# A nanobody against a Flavobacterium GreAB factor

The target is transcription elongation factor GreAB from an unclassified Flavobacterium. Its site combines a helical face rich in glutamate and lysine with exposed strands, their adjoining loops and the amino terminus.

Target sequence: MKPIVKQTDYSIITNIIQSLPYYKKTKEVELMLEELKKAYIIPDDDIKADIIQMYSRFEVEDVDSKKTFTLSITPPEMADFKEKKISIFSPLAVGLFGYGKGMTVEWMLPGGFKKLYIKSVFLQQAVK

Starting nanobody: QVQLQESGGGLVQAGGSLRLSCAASERTISIYDMGWFRQGPGKEREFAAAISSDGDSTYYADSVKGRFTISRDNDKNTVYLQMNSLKPDDTAVYYCAALRGTVIDPDGKVSDNNYWGQGTQVTVSS

Backbone model:
């Protein structure tokens, strides 16, 4: 199964990556680019809101601890820890982007190898 | 594509040590977090150890913590597993992996995106 990415998100993310100076092209940037090359790129009108997209707000559960948390994904410049907004290039965002409600993702994060269950997803508009 | 080949397995007495190597080719592994997994007789494959792409962070399963050490040399495109104080329960095929994630859909179908090696047998006699 491949991640599902709408055309405008694909364009926004690839434009950001192309404009980054070499020293800002982290492993997460390279991994996101690799994931986008594999993704099903679909028209914006065809993507369902229960797929994690740019500006999605979503609830995930750590399968082992049963702890849940709610986050949203933003462009890097809009990331804000206090508002639970993570950059599209954060380790967690790279693992979850393009997957959706009811799926489980096993991914390496700071803190170890994690199994994350996507409980809910809804799309939010950008703030500011 | 990354191709991975493990080596260094074999037969060892309990209490002994082995050092496994995982050589990568076709592409550098410097961007990937790397892991070692093992599958014992009649068991499912389980996580043993992992190391971050830069080598700064390591993670271990409780069953091997304190006895196994994962390391990497990105210049040589290689990952290592030093196994000390080996026990018969450590008998397994050991697999190296470049970690790219696994996705399980609601129906339970598994999409394994990791790059896997062929595995190397480790046998620990009593």
């Amino acid at each position: 199964m491949k991640p599902i990415v709408k055309q405008t998100d694909y364009s926004i993310i690839t434009n950001i990556i192309q404009s980054l100076p070499y020293y800002k092209k982290t492993k997460e940037v390279e991994l996101m680019l690799e994931e986008l090359k594999k993704a099903y790129i679909i028209p914006d009108d065809d993507i369902k809101a229960d797929i994690i997209q740019m500006y999605s707000r979503f609830e995930v559960e750590d399968v082992d601890s049963k702890k849940t948390f709610t986050l949203s994904i933003t462009p890097p410049e809009m990331a804000d820890f206090k508002e639970k907004k993570i950059s599209i290039f954060s380790p967690l965002a790279v693992g979850l982007f393009g997957y959706g409600k009811g799926m489980t993702v096993e991914w390496m994060l700071p803190g170890g190898f994690k199994k994350l269950y996507i409980k809910s997803v809804f799309l939010q508009q950008a703030v500011k | 594509q990354v191709q991975l080949q493990e080596s260094g397995g074999g037969l060892v007495q309990a209490g002994g040590s082995l050092r496994l190597s995982c050589a990568a080719s076709e592409r550098t592994i410097s961007i990937y977090d790397m892991g070692w997994f093992r599958q014992g007789p009649g068991k499912e494959r389980e996580f043993a150890a992992a190391i971050s792409s830069d080598g700064d962070s390591t993670y271990y399963a409780d069953s091997v913590k304190g006895r196994f050490t994962i390391s990497r040399d990105n210049d040589k495109n290689t990952v290592y597993l030093q196994m000390n104080s080996l026990k018969p329960d450590d008998t397994a095929v050991y697999y190296c992996a470049a970690l790219r994630g696994t996705v399980i859909d609601p129906d339970g179908k598994v999409s394994d995106n990791n790059y896997w090696g062929q595995g190397t047998q480790v046998t620990v006699s009593s």

Numbering runs sequentially along each chain, without an antibody scheme. At the start, the binder's CDR1 faces the target helix from Lys27 to Glu34, CDR2 reaches target Lys27 and Met108, and CDR3 pairs its backbone with target Thr104 and Glu106.

Structures and outcomes alike come from computational prediction, with no experiment behind them. Each variant is made from the best design so far, the incumbent, and its replacements carry forward only if it improves on that design.

## The charged helix and the rim of the site

R100G removes a CDR3 arginine that forms salt bridges with target Glu34 and Glu35, close to the like charge of Lys38. Compared with the incumbent, the variant shows a large predicted loss of affinity. It has no reliable pose, but glycine presumably gives up both bridges and loosens the loop.

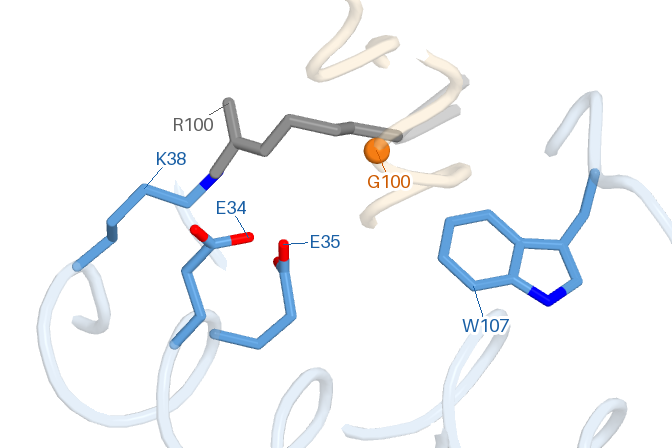
R100G laid onto the incumbent's pose, with the old side chain gray, the new residue orange and target Glu34, Glu35, Lys38 and Trp107 blue. Dashes in these pictures mark polar contacts in a single prediction; the discussion ignores those that don't recur across predictions.

Y59L and P106Q change a CDR2 tyrosine lying against target Met108 and Gly112, and a CDR3 proline resting on target Gly102. With both replacements, the complex is expected to be far less stable. The binder cannot be placed with confidence, and either lost aromatic packing or a more flexible CDR3 could be responsible.

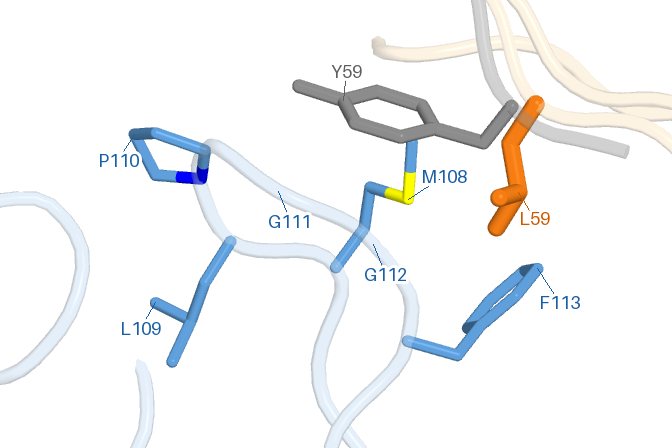
Y59L beside the target segment from Met108 to Phe113.

R100F puts an aromatic ring in place of the arginine that pairs with target Glu34 and Glu35. Following this replacement, the binder is predicted to bind much more weakly. No dependable pose emerges; the likely lesson is that bulk cannot substitute for polar contacts on so charged a surface.

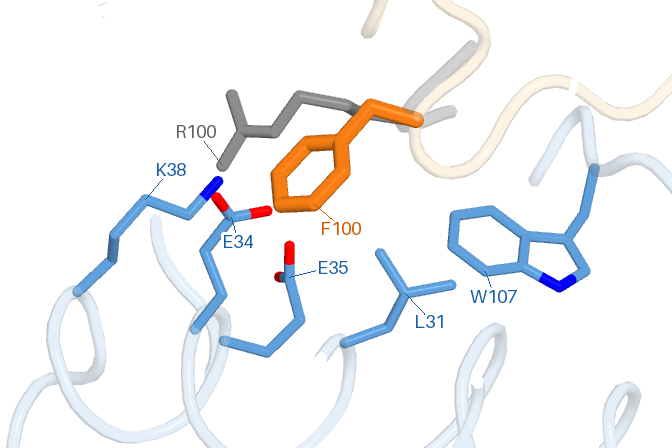
R100F laid onto the incumbent's pose, near target Glu34, Glu35, Lys38 and Trp107.

## Along the target's strand

P106Q is now paired with S111W. In CDR3, the proline touches target Gly102, while the serine lies against target Met1 and hydrogen-bonds to its backbone. Relative to the incumbent, predicted affinity is about unchanged, and neither replacement is kept. Binder Gln106 contacts target Gly102 and Met103 and hydrogen-bonds to the Lys101 backbone; binder Trp111 retains the Met1 packing without the hydrogen bond. Since glutamine is tolerated here, Y59L becomes the likelier cause of the earlier pair's loss.

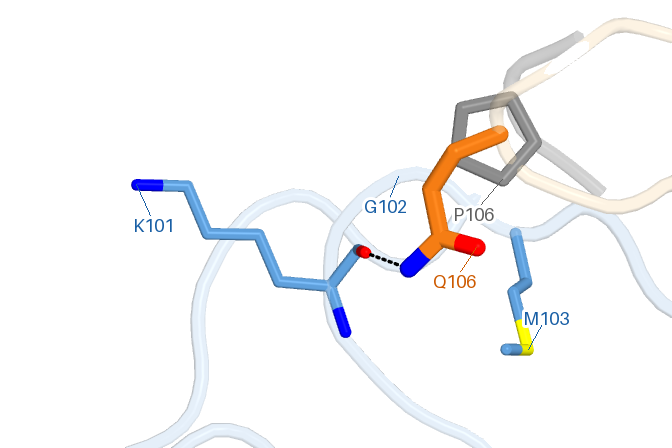
P106Q with target Lys101, Gly102 and Met103.

T102I alters a CDR3 threonine that lies against target Glu106 and shares a backbone hydrogen bond with it. If the binder acquires isoleucine, the complex is predicted to be much less stable. Its geometry is uncertain, but both residues are beta-branched, so I suspect the cost lies in putting pure hydrocarbon beside a carboxylate.

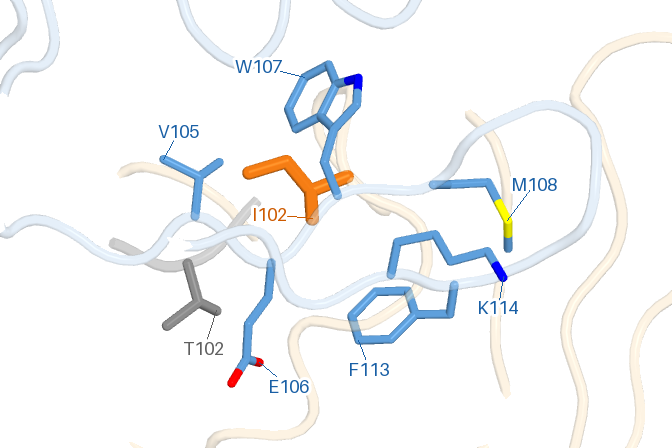
T102I laid onto the incumbent's pose, near target Val105, Glu106, Trp107 and Met108.

D105F replaces the CDR3 aspartate that touches target Met1. After this change, modelled binding is far weaker. With no trustworthy pose, I can only suggest that the loop needs a polar residue here; the single old contact does not explain so large a loss.

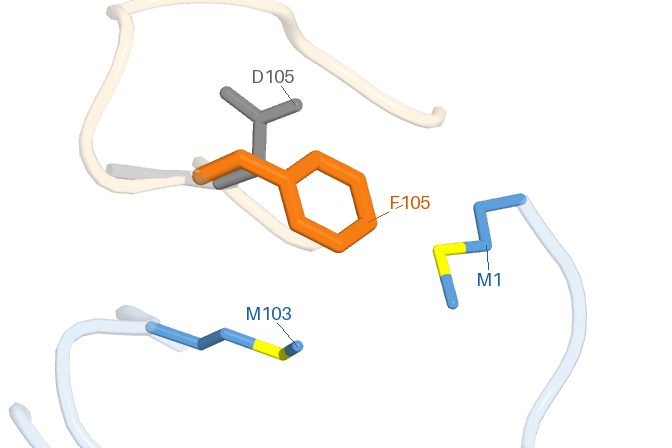
D105F with target Met1 and Met103.

T102L puts leucine in place of the threonine paired with target Glu106. Against the incumbent, this variant shows a large loss of computed affinity. It too lacks a settled pose. Two differently branched aliphatic residues now fare alike, which points toward lost polarity more than shape.

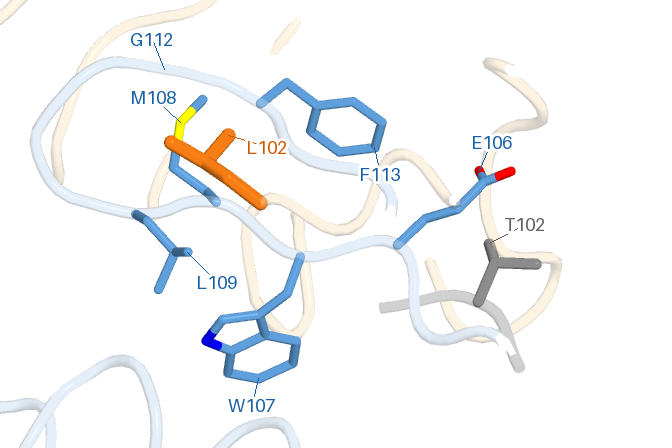
T102L laid onto the incumbent's pose, near target Glu106, Trp107, Met108 and Phe113.

## Between the helix and the strand

Y32K and Y59T remove two binder tyrosines. Tyr32 in CDR1 contacts target Leu31 and Glu34, hydrogen-bonding to the latter, and Tyr59 covers target Met108 and Gly112. With this pair, the complex is expected to be far less stable. No convincing arrangement is found. Lost ring packing is a plausible cause, though the two positions cannot be separated.

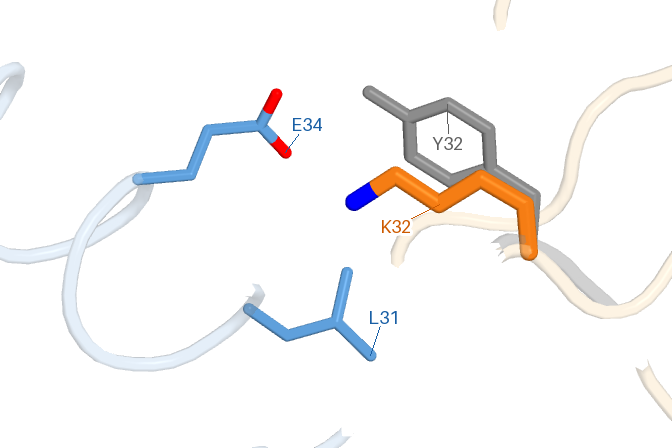
Y32K laid onto the incumbent's pose, beside target Leu31 and Glu34.

G101P replaces a CDR3 glycine that only grazes target Glu106 and Trp107. Following the replacement, the binder is predicted to bind more strongly, and it becomes the incumbent. The proline nestles against target Glu35, Gly95 and Trp107, and binder Tyr115 gains a hydrogen bond to target Lys38. Binder Tyr32 and Arg100 both lose their hold on target Glu34. Filling this recess and stiffening the loop apparently outweigh those losses.

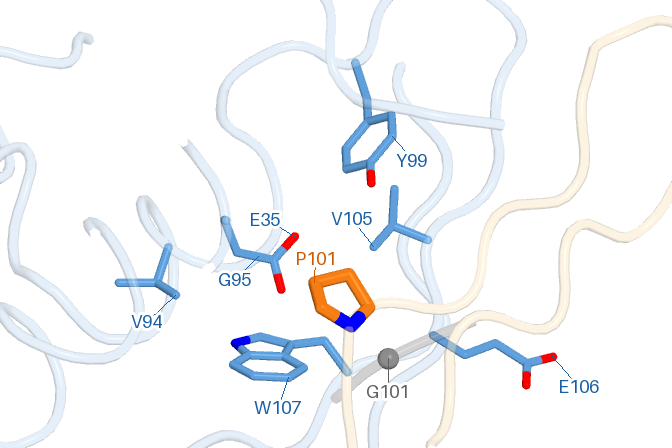
G101P among target Glu35, Gly95, Tyr99 and Trp107.

L99I moves the branch point of a CDR3 leucine that sits against target Met108 and Phe113. Compared with the new incumbent, the variant shows a large predicted drop in affinity. Its placement is unresolved. Size and hydrophobicity are conserved, so branching next to the backbone may disturb the packing or the loop's conformation.

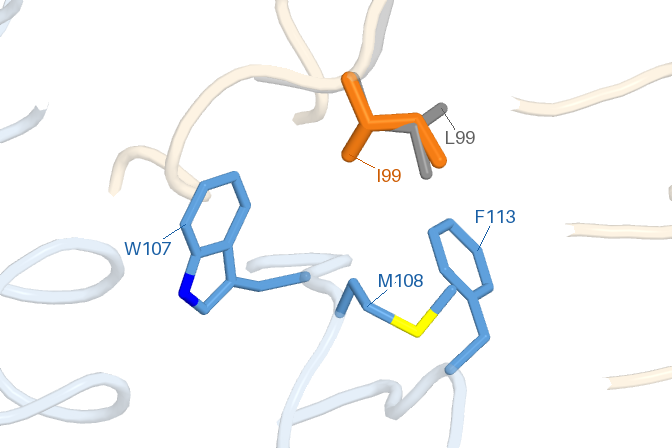
L99I laid onto the incumbent's pose, with target Trp107, Met108 and Phe113.

Y59W enlarges the CDR2 ring that now touches target Met108, Gly111 and Gly112. Assuming the binder takes on tryptophan, the modelled complex is much less stable. There is no reliable pose to inspect, but aromatic character alone seems insufficient, perhaps because this glycine-rich turn fits tyrosine's shape closely.

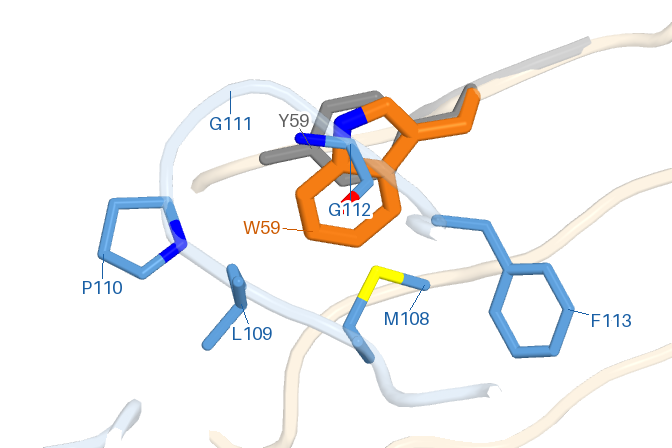
Y59W laid onto the incumbent's pose, beside target Met108 through Phe113.

R100K keeps the positive charge of the arginine, which now bridges to target Glu35 and lies along Lys38. With lysine, predicted binding is far weaker. The pose is again uncertain. Charge alone appears inadequate, and arginine's longer reach and flat guanidinium group probably matter.

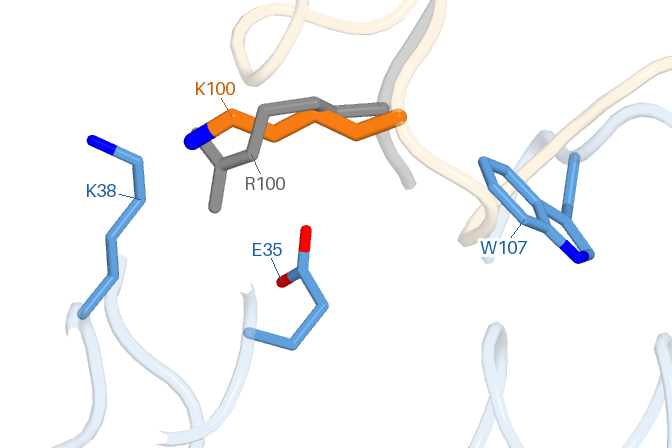
R100K laid onto the incumbent's pose, near target Glu35, Lys38 and Trp107.

P101K exchanges the proline seated against target Glu35, Gly95 and Trp107 for lysine. Relative to the incumbent, the variant loses predicted affinity. Yet the lysine keeps those neighbours, reaches target Tyr99 and Val105, forms a salt bridge with Glu35 and hydrogen-bonds to the Val94 and Gly95 backbones. Binder Thr102 and Asp105 also regain packing. The contacts do not explain the loss; burying a charge and releasing proline's restraint may cost more than they return.

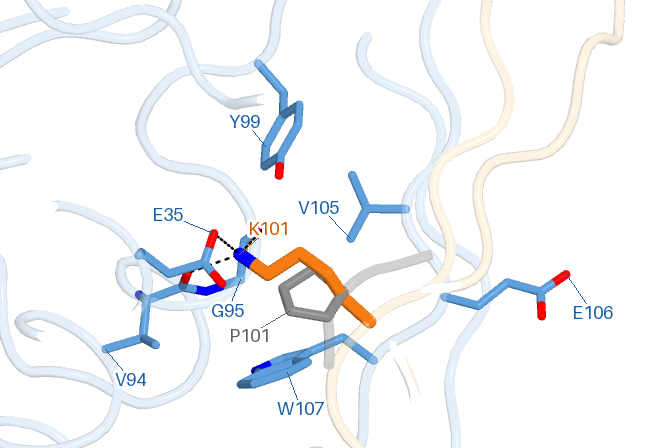
P101K among target Glu35, Val94, Gly95, Tyr99 and Trp107.

## The CDR1 edge and the CDR3 contacts

S30R in CDR1 and D54S in CDR2 change two residues with no consistent target contact. With both, the complex is predicted to be more stable, and this variant becomes the incumbent. Binder Arg30 forms a salt bridge with target Glu30, while binder Arg27 loses its bridge to target Glu34. Binder Ser54 still makes no lasting contact. The new bridge is an attractive explanation, but removing a negative charge could also help, so the credit belongs to the pair.

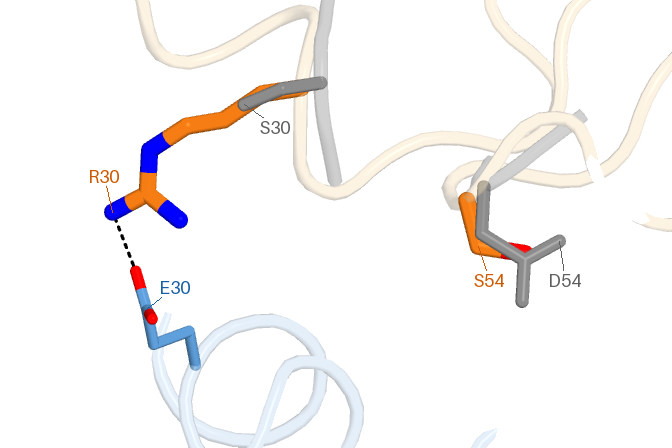
S30R and D54S, with target Glu30.

V103I lengthens a CDR3 valine that contacts target Met1, Tyr99 and Met103. Afterward, the binder is expected to bind about as strongly as before, so valine stays. Isoleucine keeps these contacts and adds target Val105, suggesting spare room that brings little reward when filled.

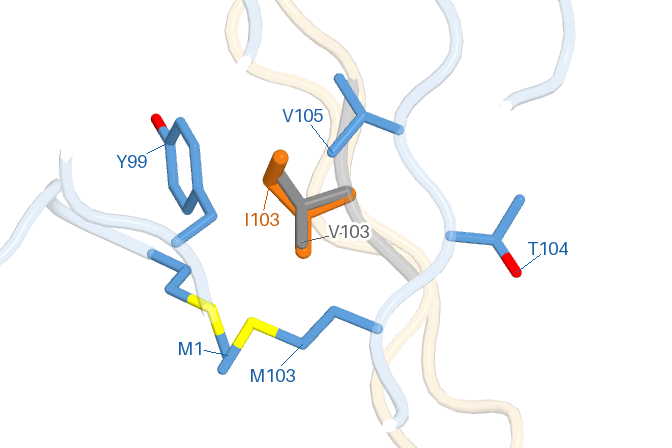
V103I with target Met1, Tyr99, Met103 and Val105.

R100T and D105E replace the arginine engaging target Glu35 and Lys38 and the aspartate touching target Met1. Compared with the incumbent, the variant shows a loss of computed affinity. Binder Thr100 hydrogen-bonds to target Lys38, and binder Glu105 still touches Met1. The Glu35 bridge disappears, as do contacts from binder Leu99, Val103 and Tyr115 to target Met108, Met1 and Lys38 respectively, although binder Pro101 regains Glu35. The missing bridge is my main suspect, but neither replacement is isolated.

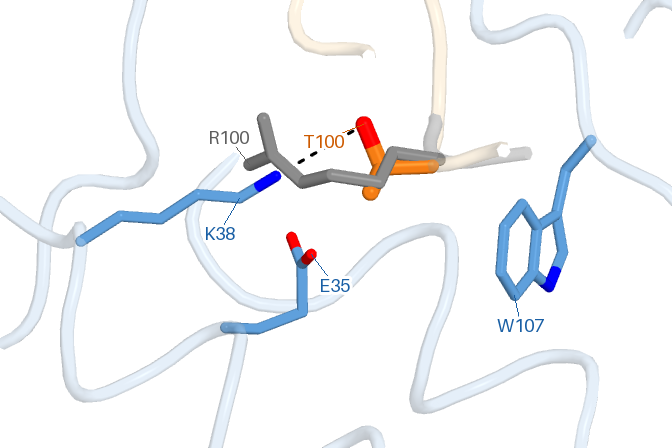
R100T with target Glu35, Lys38 and Trp107.

D33N neutralizes a CDR1 aspartate that touches target Met108 and no longer has its original salt bridge to target Lys27. With asparagine, the complex is predicted to be more stable, and the replacement is kept. The Met108 contact persists, and the changes lie elsewhere: binder Arg27 gains bridges to target Glu30 and Glu34, binder Tyr59 hydrogen-bonds to the target's Gly112 backbone, and binder Leu99 leaves Met108. A neutral amide probably sits more easily against methionine than an unpaired carboxylate does.

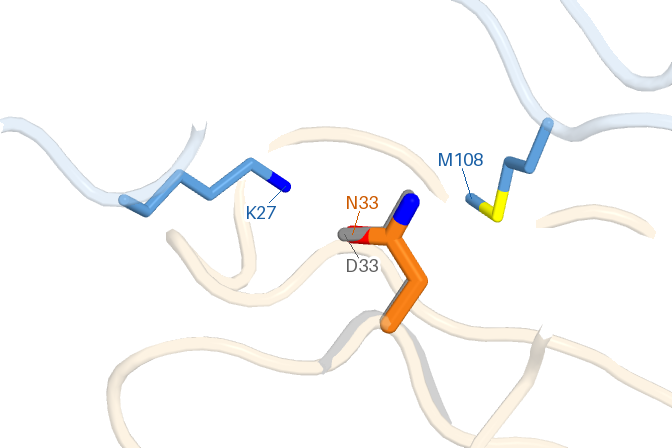
D33N with target Lys27 and Met108.

T102H replaces the threonine whose backbone pairs with target Glu106. Following this change, modelled binding is about as strong as before, and threonine stays. Histidine preserves the backbone bond and leans on Glu106, while binder Val103 loses touch with target Met1. A larger polar residue is thus tolerated, consistent with polarity mattering more than size, although the aliphatic variants were made from an earlier incumbent.

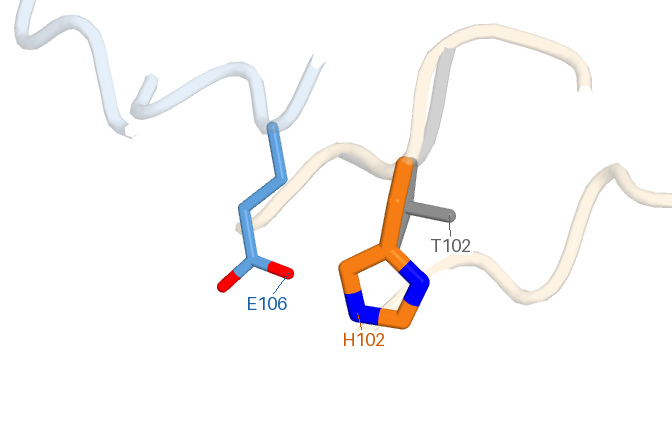
T102H beside target Glu106.

## The interface as a whole

The best design carries S30R, D33N, D54S and G101P. Its interface is confidently modelled, and it is predicted to bind far more strongly than the starting nanobody.

Its sequence: QVQLQESGGGLVQAGGSLRLSCAASERTIRIYNMGWFRQGPGKEREFAAAISSSGDSTYYADSVKGRFTISRDNDKNTVYLQMNSLKPDDTAVYYCAALRPTVIDPDGKVSDNNYWGQGTQVTVSS

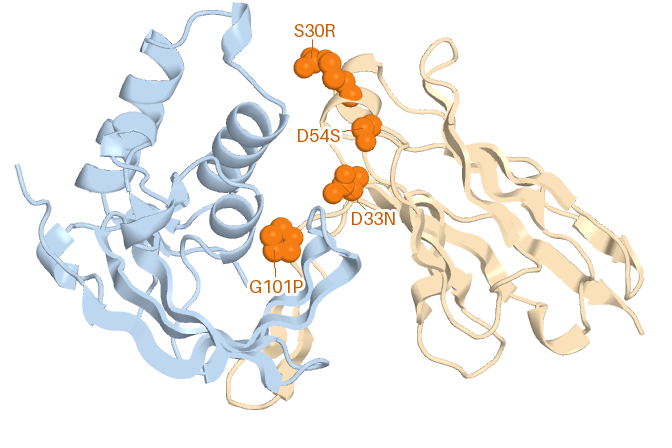
The whole final complex, with the target pale blue, the binder pale orange and the side chains changed by S30R, D33N, D54S and G101P as orange spheres.

The predictions favor a CDR3 that pairs its backbone with the target strand through binder positions 102 and 104, sets a proline at 101 against target Gly95 and Trp107, and offers Arg100 to target Glu35. In CDR1, they favor arginines facing target Glu30 and Glu34, with Arg30 tested only alongside binder Ser54. Against target Met108, they favor a neutral Asn33 and the ring of Tyr59.

Binder position 103 accepts valine or isoleucine, 102 accepts threonine or histidine, and Gln106 with Trp111 is tolerated. The predictions argue against aliphatic residues at binder position 102, phenylalanine at 105 and lysine at 101. They also disfavor seemingly conservative replacements of binder Tyr59, Leu99 and Arg100, where the exact shape of the side chain appears to count.